Scientist: The target is an immunity protein of a contact-dependent growth inhibition system from Bacillales, possibly just one domain of it. The binder is a nanobody, numbered sequentially along its chain.

Target sequence: MYPEFQYFLEAYCTQSIETEEVWDVIGQFKKNENPEVQRSLLAECQEILNHGDLAAAREMIQEHGYRQFSDEKTTNWLKHIVKKLQKERA

Starting nanobody: QVQLVESGGGLVQPGRSLRLSCAASGYTISRKLMAWYRQAPGKQRELVASISGYDYTNYADSVKGRFTISRDNGKNTVYLQMNSLKPEDTAVYYCNVPAGNYWGQGTQVTVSS

In silico complex, binder last:
């Protein structure tokens, strides 16, 4: 179960955002969320990638993020999120 | 369809207070990022305050300690309490859902002697 990934999807990935723009929402998340929530999302995304829970992640992206991603796009997006959350703030 | 309707603006003297409201419809604000922006004539629109889905708040340096963003999920409404108003706070204030790029129509706040 990935409650912070669900929160991220529900709070930042609305139906009105184009698929390409969804890649940019992690910047808004980093700007507006406290560090504890940021660390939790990072840990959940890493867990999904490390344990191969891509089917669960795809279902969550469809249900809460209103997008149908392939396995490849899901993996790439999760890696992008991890990379962004690991970088220092500007 | 998402609608954000701001209210509570007006003409006030310096040092006074105003409370702005943003009533949302077609969008549930609970656990969502919400924001207030403002725009003075001839200037770029600037972030005033934001509140995360966990009620974590951020403020522009120029308003810290004077303004407070809050929400009432039961009324699906976001507030901006503006204390110790200054002429520099004169602007149109907009309610915004950053994630969806939704904007209200704005409410005018004028702080003048």
């Amino acid at each position: 179960m990935y409650p912070e990934f669900q929160y991220f999807l529900e709070a930042y990935c609305t139906q009105s955002i184009e698929t390409e723009e969804v890649w940019d929402v992690i910047g808004q998340f980093k700007k507006n969320e406290n560090p504890e929530v940021q660390r939790s999302l990072l840990a959940e995304c890493q867990e999904i990638l490390n344990h191969g829970d891509l089917a669960a992640a795809r279902e969550m992206i469809q249900e809460h993020g209103y997008r149908q991603f392939s396995d490849e796009k899901t993996t790439n997006w999760l890696k992008h999120i991890v990379k962004k959350l690991q970088k220092e703030r500007a | 369809q998402v609608q954000l309707v701001e209210s509570g603006g007006g003409l006030v003297q310096p040092g006074r207070s105003l409370r702005l409201s943003c009533a949302a419809s077609g969008y549930t604000i609970s656990r969502k990022l919400m924001a207030w922006y403002r725009q003075a004539p001839g200037k770029q629109r600037e972030l005033v305050a934001s509140i995360s889905g966990y009620d974590y708040t951020n403020y522009a340096d120029s308003v810290k300690g004077r303004f407070t963003i809050s929400r009432d999920n039961g009324k699906n409404t976001v507030y901006l309490q503006m204390n110790s108003l200054k002429p520099e706070d004169t602007a149109v204030y907009y309610c915004n859902v950053p994630a969806g790029n939704y904007w209200g129509q704005g409410t005018q706040v004028t702080v003048s002697s």

Where is the site?

Colleague: It spans a helical stretch of the target carrying Glu4, Tyr7, Glu10, Ala11 and Tyr12, the loop after it, and a second stretch around Gln28, Asn32, Glu33 and Asn34. All the structures and binding effects here are a model's informed guesses, not measurements.

Scientist: With the starting design as the reference, is the K32L variant worth pursuing for binding?

Colleague: No, it is predicted to bind worse, so Lys32 stays. In the binder's CDR1, lysine and leucine both rest against the target's Ala11. The edit removes a charge and adds no contact, but the contacts alone don't explain the loss.

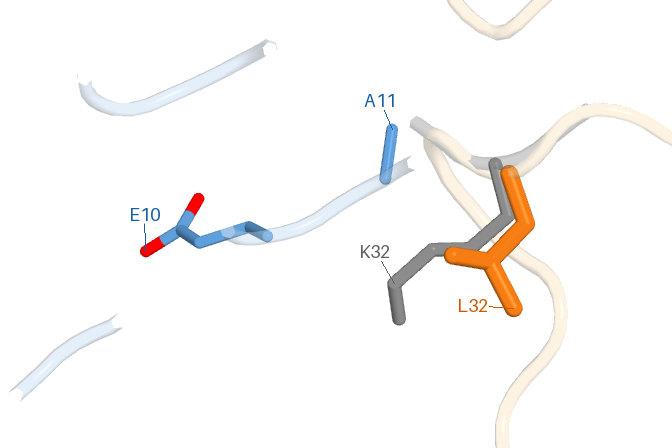
K32L near the target's Glu10 and Ala11, with the old side chain gray, the new one orange and target residues blue. Only one of the repeated predictions is pictured each time, with dashes for its possible hydrogen bonds; the text counts only contacts that most of the models share.

Scientist: What happens to affinity when Y56L/P98A is introduced?

Colleague: Predicted affinity falls, and the reference stands. In CDR2, Leu56 lies against the target's Glu33 and Asn34, as tyrosine does. In CDR3, Ala98 gives up proline's faint contact with the target's Gln28. Losing either the broad aromatic ring or proline's rigidity could be responsible.

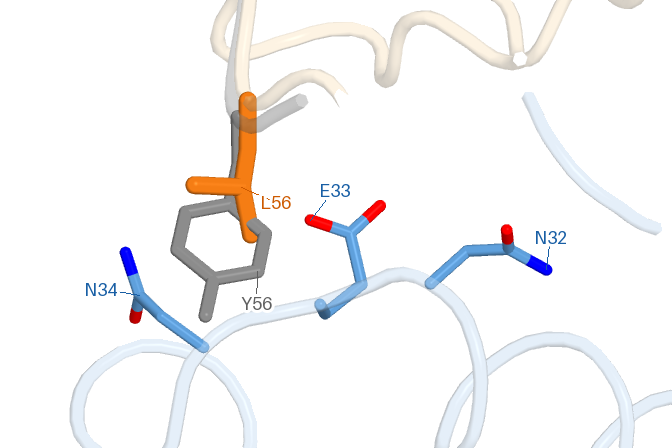
Y56L beside the target's Asn32, Glu33 and Asn34.

Scientist: Does G53W/N58W raise, lower or preserve binding?

Colleague: It lowers predicted binding sharply, leaving no reliable placement for the binder. In the reference's CDR2, Gly53 makes a backbone hydrogen bond to the target's Tyr7, while Asn58 grazes its Lys31 and Asn32. A backbone that close may leave no room for tryptophan, though either edit could be at fault.

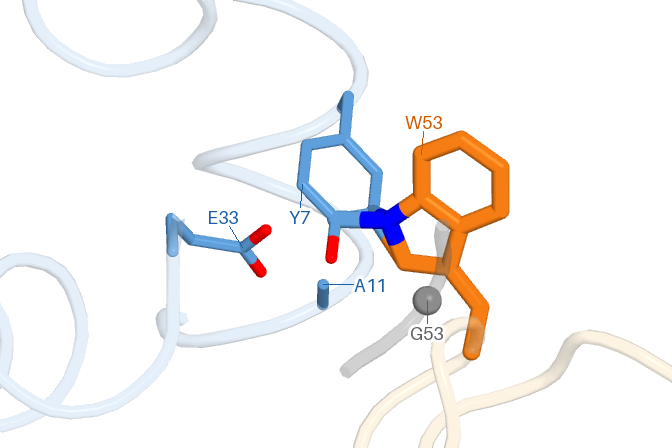
G53W with the target's Tyr7, Ala11 and Glu33.

Scientist: After L33I/N58W, does the binder hold the target more or less tightly?

Colleague: Far less tightly, the model suggests, and it cannot settle on a pose. The reference's Leu33, in CDR1, nestles against the target's Tyr12 and Asn32. Isoleucine changes that shape and tryptophan adds bulk at binder position 58; this pair cannot separate the two effects.

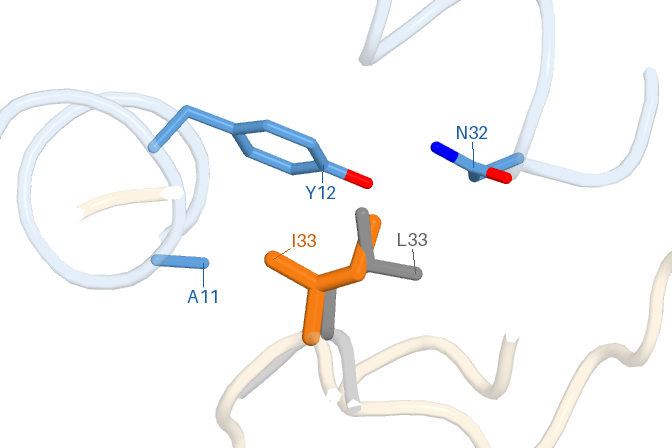
L33I with the target's Ala11, Tyr12 and Asn32.

Scientist: How does S52T/Y54R alter the interaction?

Colleague: The predicted interaction is enhanced, making this the new reference. Both edits are in CDR2. Tyr54 hydrogen-bonds to the target's Glu4 and touches its Tyr7 and Val37; Arg54 lets go of Val37 but stays against Tyr7 and forms a salt bridge with Glu4. Thr52 trades serine's hydrogen bond to the target's Glu33 for packing against Asn32 and Glu33. The binder's Asn58 also gains a hydrogen bond to the backbone of that Asn32. Charge pairing and closer packing may both help, but neither edit is isolated.

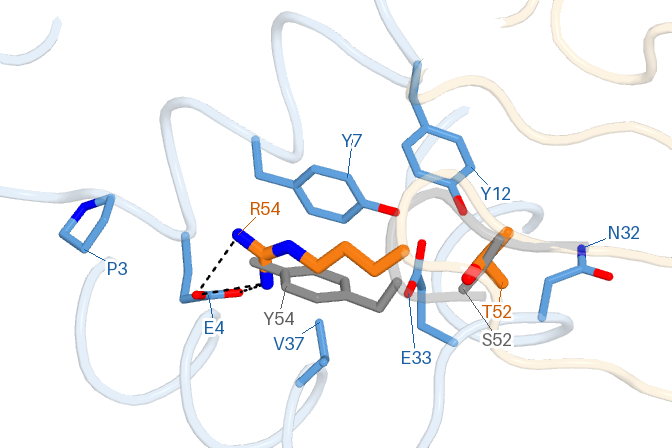
S52T/Y54R among the target's Glu4, Tyr7, Asn32, Glu33 and Val37.

Scientist: Were the binder to carry R31W/L33H, how would it fare?

Colleague: Likely far worse than the reference, with no dependable pose. The binder's Arg31, in CDR1, now forms a salt bridge with the target's Glu10, which tryptophan cannot do. Histidine puts a polar ring where Leu33 meets the target's Tyr12 and Asn32. Either could be costly.

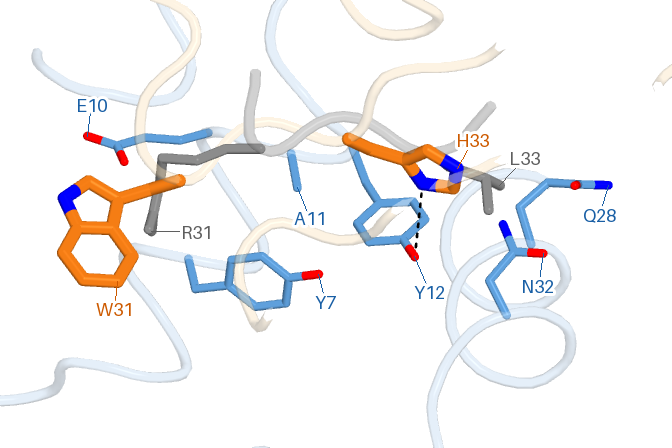
R31W/L33H with the target's Tyr7, Glu10, Tyr12 and Asn32.

Scientist: Is K32L worth pursuing on the present reference?

Colleague: Yes, here it is predicted to bind better, and it is carried forward. Lys32 contacts only the target's Ala11, whereas Leu32 now reaches its Gln15 too. Perhaps the CDR2 edits seat the binder so that a nonpolar side chain fits better. The same edit can evidently cut both ways, depending on the rest of the design.

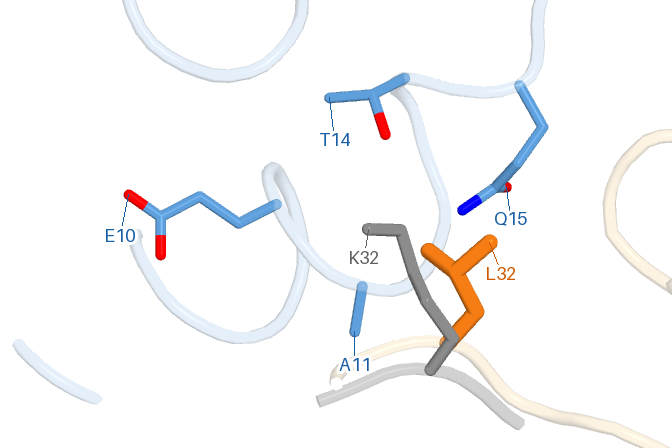
K32L near the target's Ala11, Thr14 and Gln15.

Scientist: What happens to affinity with L33I alone?

Colleague: Computed affinity falls steeply, so Leu33 stays. Isoleucine touches the same target residues, Tyr12 and Asn32, so the contacts don't account for it. My inference is that this spot is sensitive to shape, and isoleucine's branch close to the backbone suits it poorly.

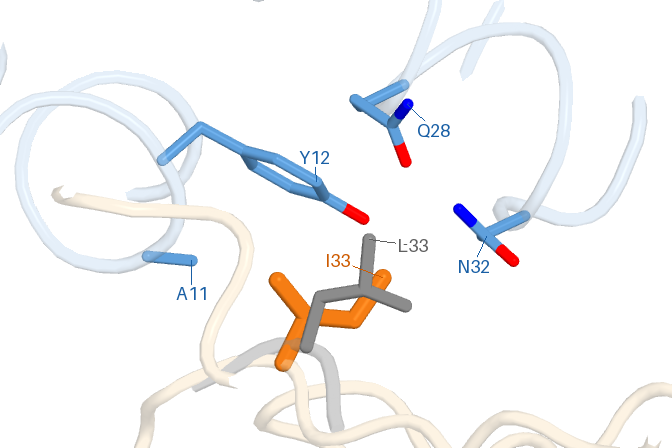
L33I beside the target's Tyr12, Gln28 and Asn32.

Scientist: Does R54S/G100F raise, lower or preserve binding?

Colleague: It greatly lowers predicted binding, and the binder's position becomes uncertain. Serine cannot reproduce Arg54's salt bridge with the target's Glu4 and is probably too short to cover its Tyr7. In CDR3, Gly100 only brushes the target's Gln15 and Ile17, and phenylalanine might crowd that loop or stiffen the binder's own.

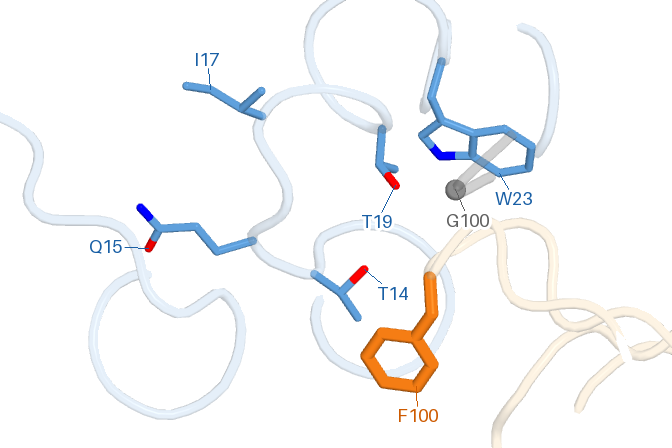
G100F near the target's Gln15, Ile17 and Trp23.

Scientist: After Y56Q/P98Y, is binding tighter or weaker?

Colleague: Weaker, by the prediction, so neither edit is kept. Tyr98 reaches the target's Tyr12 and Val25 as well as Gln28, proline's partner. But Gln56 only skims the target's Asn32 and Asn34, where tyrosine lies against Glu33 and Asn34. That loss may outweigh the added contacts, which would fit the earlier setback involving Y56L.

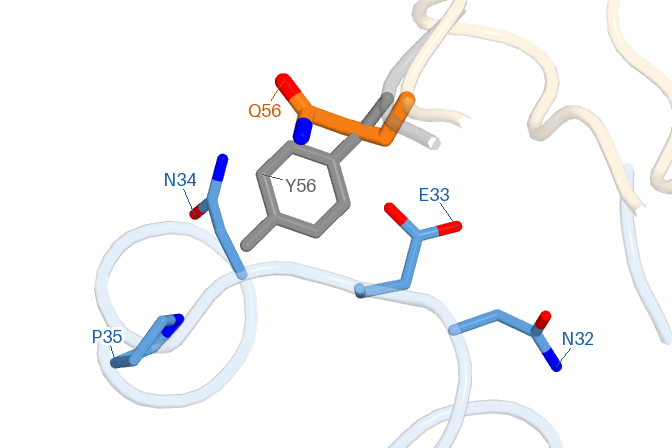
Y56Q beside the target's Asn32, Glu33, Asn34 and Pro35.

Scientist: How does A99V alter the interaction?

Colleague: It leaves the predicted interaction about the same, and the reference keeps Ala99. Alanine, in CDR3, touches the target's Tyr12; valine adds its Gln15 and Gln28. Meanwhile the binder's Pro98 loses its contact with Gln28, so the gain and loss may cancel.

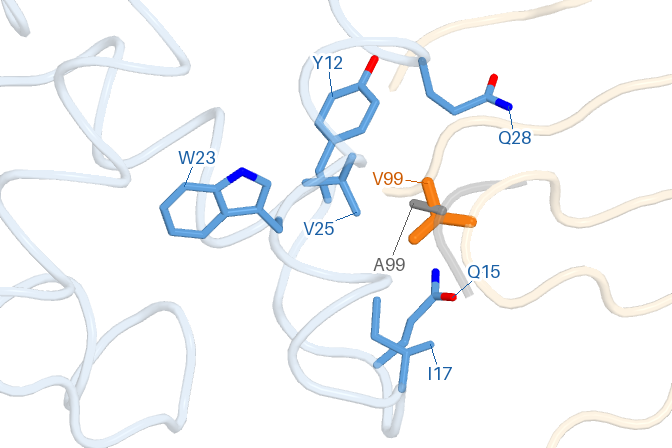
A99V among the target's Tyr12, Gln15 and Gln28.

Scientist: How would a binder carrying R31K/P98N fare?

Colleague: Likely better than the reference, which it replaces. By this stage Arg31 has lost its salt bridge and merely grazes the target's Ala11; Lys31 restores the pairing with the target's Glu10. Asn98 sits against the target's Gln28, as proline does, while the binder's Ala99 loses contact with Tyr12. The salt bridge is a plausible source of the gain, but the freer backbone at binder position 98 could contribute.

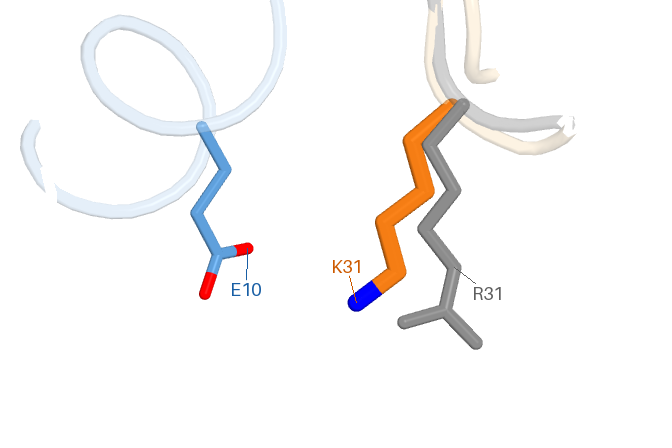
R31K with the target's Glu10.

Scientist: Is the L32H/G53Y variant worth pursuing?

Colleague: No, it is predicted to bind far worse, with no trustworthy pose. Histidine replaces the nonpolar Leu32 against the target's Ala11, and tyrosine adds a ring where Gly53's backbone bonds to the target's Tyr7. Crowding at the glycine is my suspicion, though the histidine may share the blame.

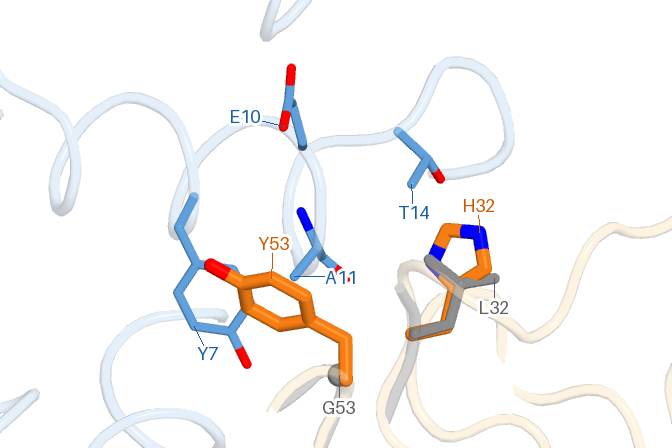
L32H/G53Y laid onto the earlier design's pose, with the target's Tyr7, Glu10, Ala11 and Thr14.

Scientist: What happens to affinity when T52Q is introduced?

Colleague: Predicted affinity drops heavily, and the model no longer places the binder with confidence. Thr52 tucks against the target's Asn32 and Glu33. Glutamine is polar too, but longer, so a space that takes serine or threonine is probably too shallow for it.

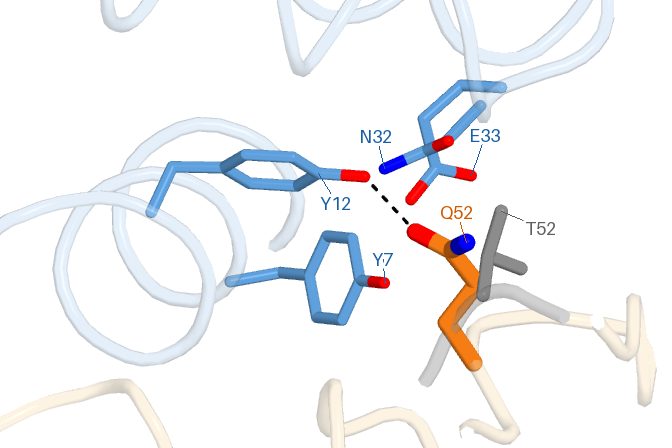
T52Q with the target's Tyr7, Tyr12, Asn32 and Glu33.

Scientist: Does G53W by itself raise, lower or preserve binding?

Colleague: It lowers computed binding drastically, and no convincing pose remains. So tryptophan here is damaging without N58W. Gly53's hydrogen bond to the target's Tyr7 presumably needs a close approach, or a backbone shape, that bulky side chains prevent. That fits the variant containing G53Y too.

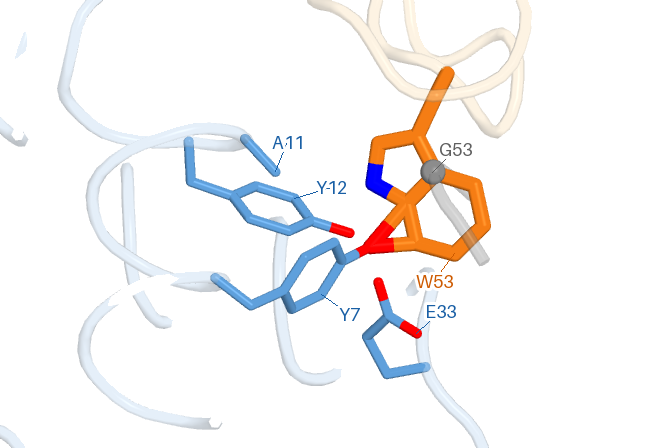
G53W near the target's Tyr7, Ala11, Tyr12 and Glu33.

Scientist: After L33I/T52K, does the binder hold on more or less tightly?

Colleague: Much less tightly, it seems from the model, which leaves the pose unresolved. The reference's Leu33 and Thr52 both lean on the target's Asn32. Lysine might look a good partner for the target's Glu33, but it is long for this position, and L33I alone is already unfavorable.

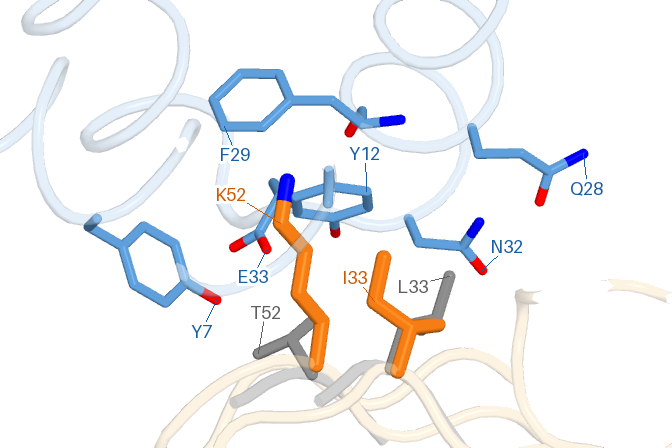
L33I/T52K laid onto the earlier design's pose, with the target's Tyr12, Asn32 and Glu33.

Scientist: How does T52K/Y56N alter the interaction?

Colleague: The predicted interaction is severely diminished, again without a credible pose. Thr52 and Tyr56 together cover the target's Asn32, Glu33 and Asn34. Lysine may overfill the first position while asparagine covers too little at the second. The reference is unchanged.

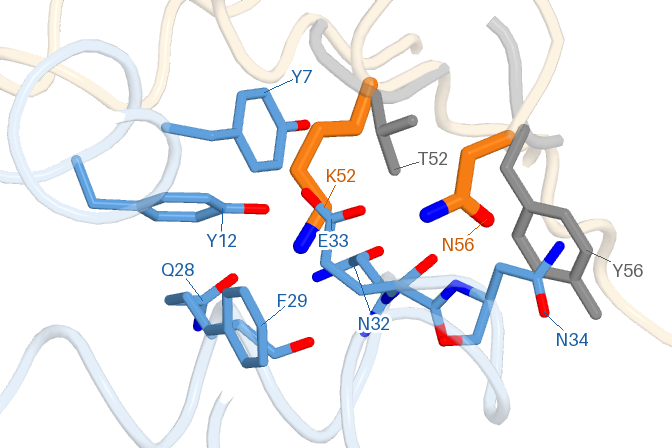
T52K/Y56N laid onto the earlier design's pose, with the target's Asn32, Glu33 and Asn34.

Scientist: How would a binder with Y27E/L33D fare?

Colleague: Likely far worse than the reference, and its placement is unclear. The binder's Tyr27, in CDR1, hydrogen-bonds to the target's Thr14 and Ser16, which glutamate may not reach. Aspartate would put a charge where Leu33 meets the target's Tyr12 and Asn32. Both also add negative charge facing a site already rich in glutamates.

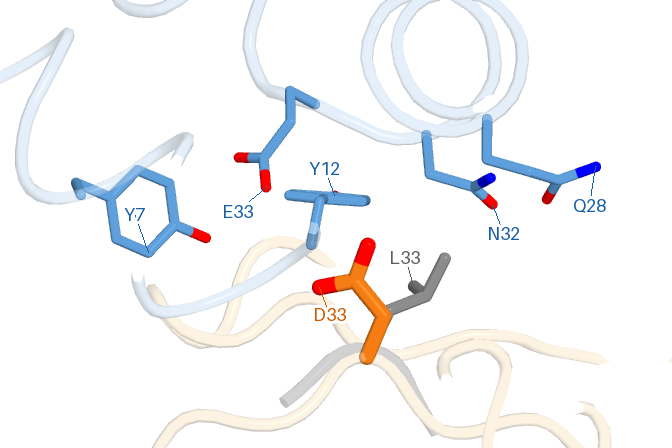
L33D laid onto the earlier design's pose, with the target's Tyr12, Gln28 and Asn32.

Scientist: Is the Y27K/L33Y variant worth pursuing?

Colleague: No, its predicted binding is far worse, and the pose shifts. Lys27 touches the target's Thr14 but loses both of tyrosine's hydrogen bonds. Tyr33 keeps leucine's partners and adds hydrogen bonds to the target's Gln28, Asn32 and Ala11 backbone. The binder's Asn98 gains contacts with the target's Ala11, Tyr12 and Thr14. Yet three pairings between binder and target disappear: Lys31 with Glu10, Leu32 with Ala11, and Tyr56 with Glu33. The new contacts apparently cannot repay those losses.

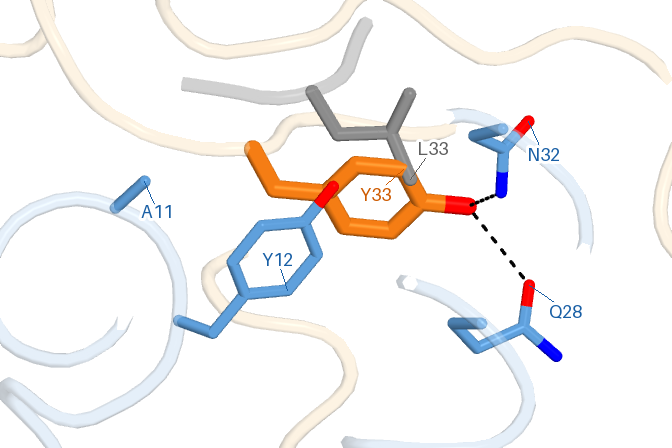
L33Y among the target's Ala11, Tyr12, Gln28 and Asn32.

Scientist: Which design comes out best overall?

Colleague: The one carrying R31K/K32L/S52T/Y54R/P98N. It is predicted to bind far better than the start, with a confidently modelled interface.

Its sequence is: QVQLVESGGGLVQPGRSLRLSCAASGYTISKLLMAWYRQAPGKQRELVASITGRDYTNYADSVKGRFTISRDNGKNTVYLQMNSLKPEDTAVYYCNVNAGNYWGQGTQVTVSS

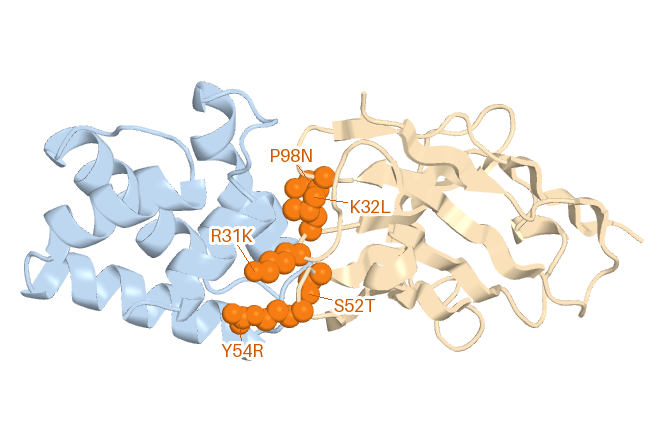
The whole final complex, with the target pale blue, the binder pale orange and side chains that differ from the start as orange spheres.

Scientist: What does this target want from a binder?

Colleague: The predictions favor positive side chains facing its glutamates: the binder's Lys31 at Glu10, and Arg54 at Glu4, also lying against Tyr7. They favor leucine at binder position 33 against the target's Tyr12 and Asn32, glycine at 53 beside its Tyr7, and a small residue such as threonine at 52. Leu32 suits the target's Ala11, though only with the CDR2 edits present.

Around these, the favored design keeps Tyr56 over the target's Glu33 and Asn34, Tyr27 bonded to its Thr14 and Ser16, and Ser50 and Asn58 bonded to its Asn32. In CDR3, Asn98 meets the target's Gln28 and Ala99 its Thr14, and valine at 99 offers no advantage.

The predictions argue against long side chains at binder position 52, aromatic rings at 53, and replacing Leu33, even with isoleucine. Variants that give up Tyr27, Arg54 or Tyr56 also fare worse, though always alongside another edit. Extra contacts are no reason to keep an edit that displaces existing ones.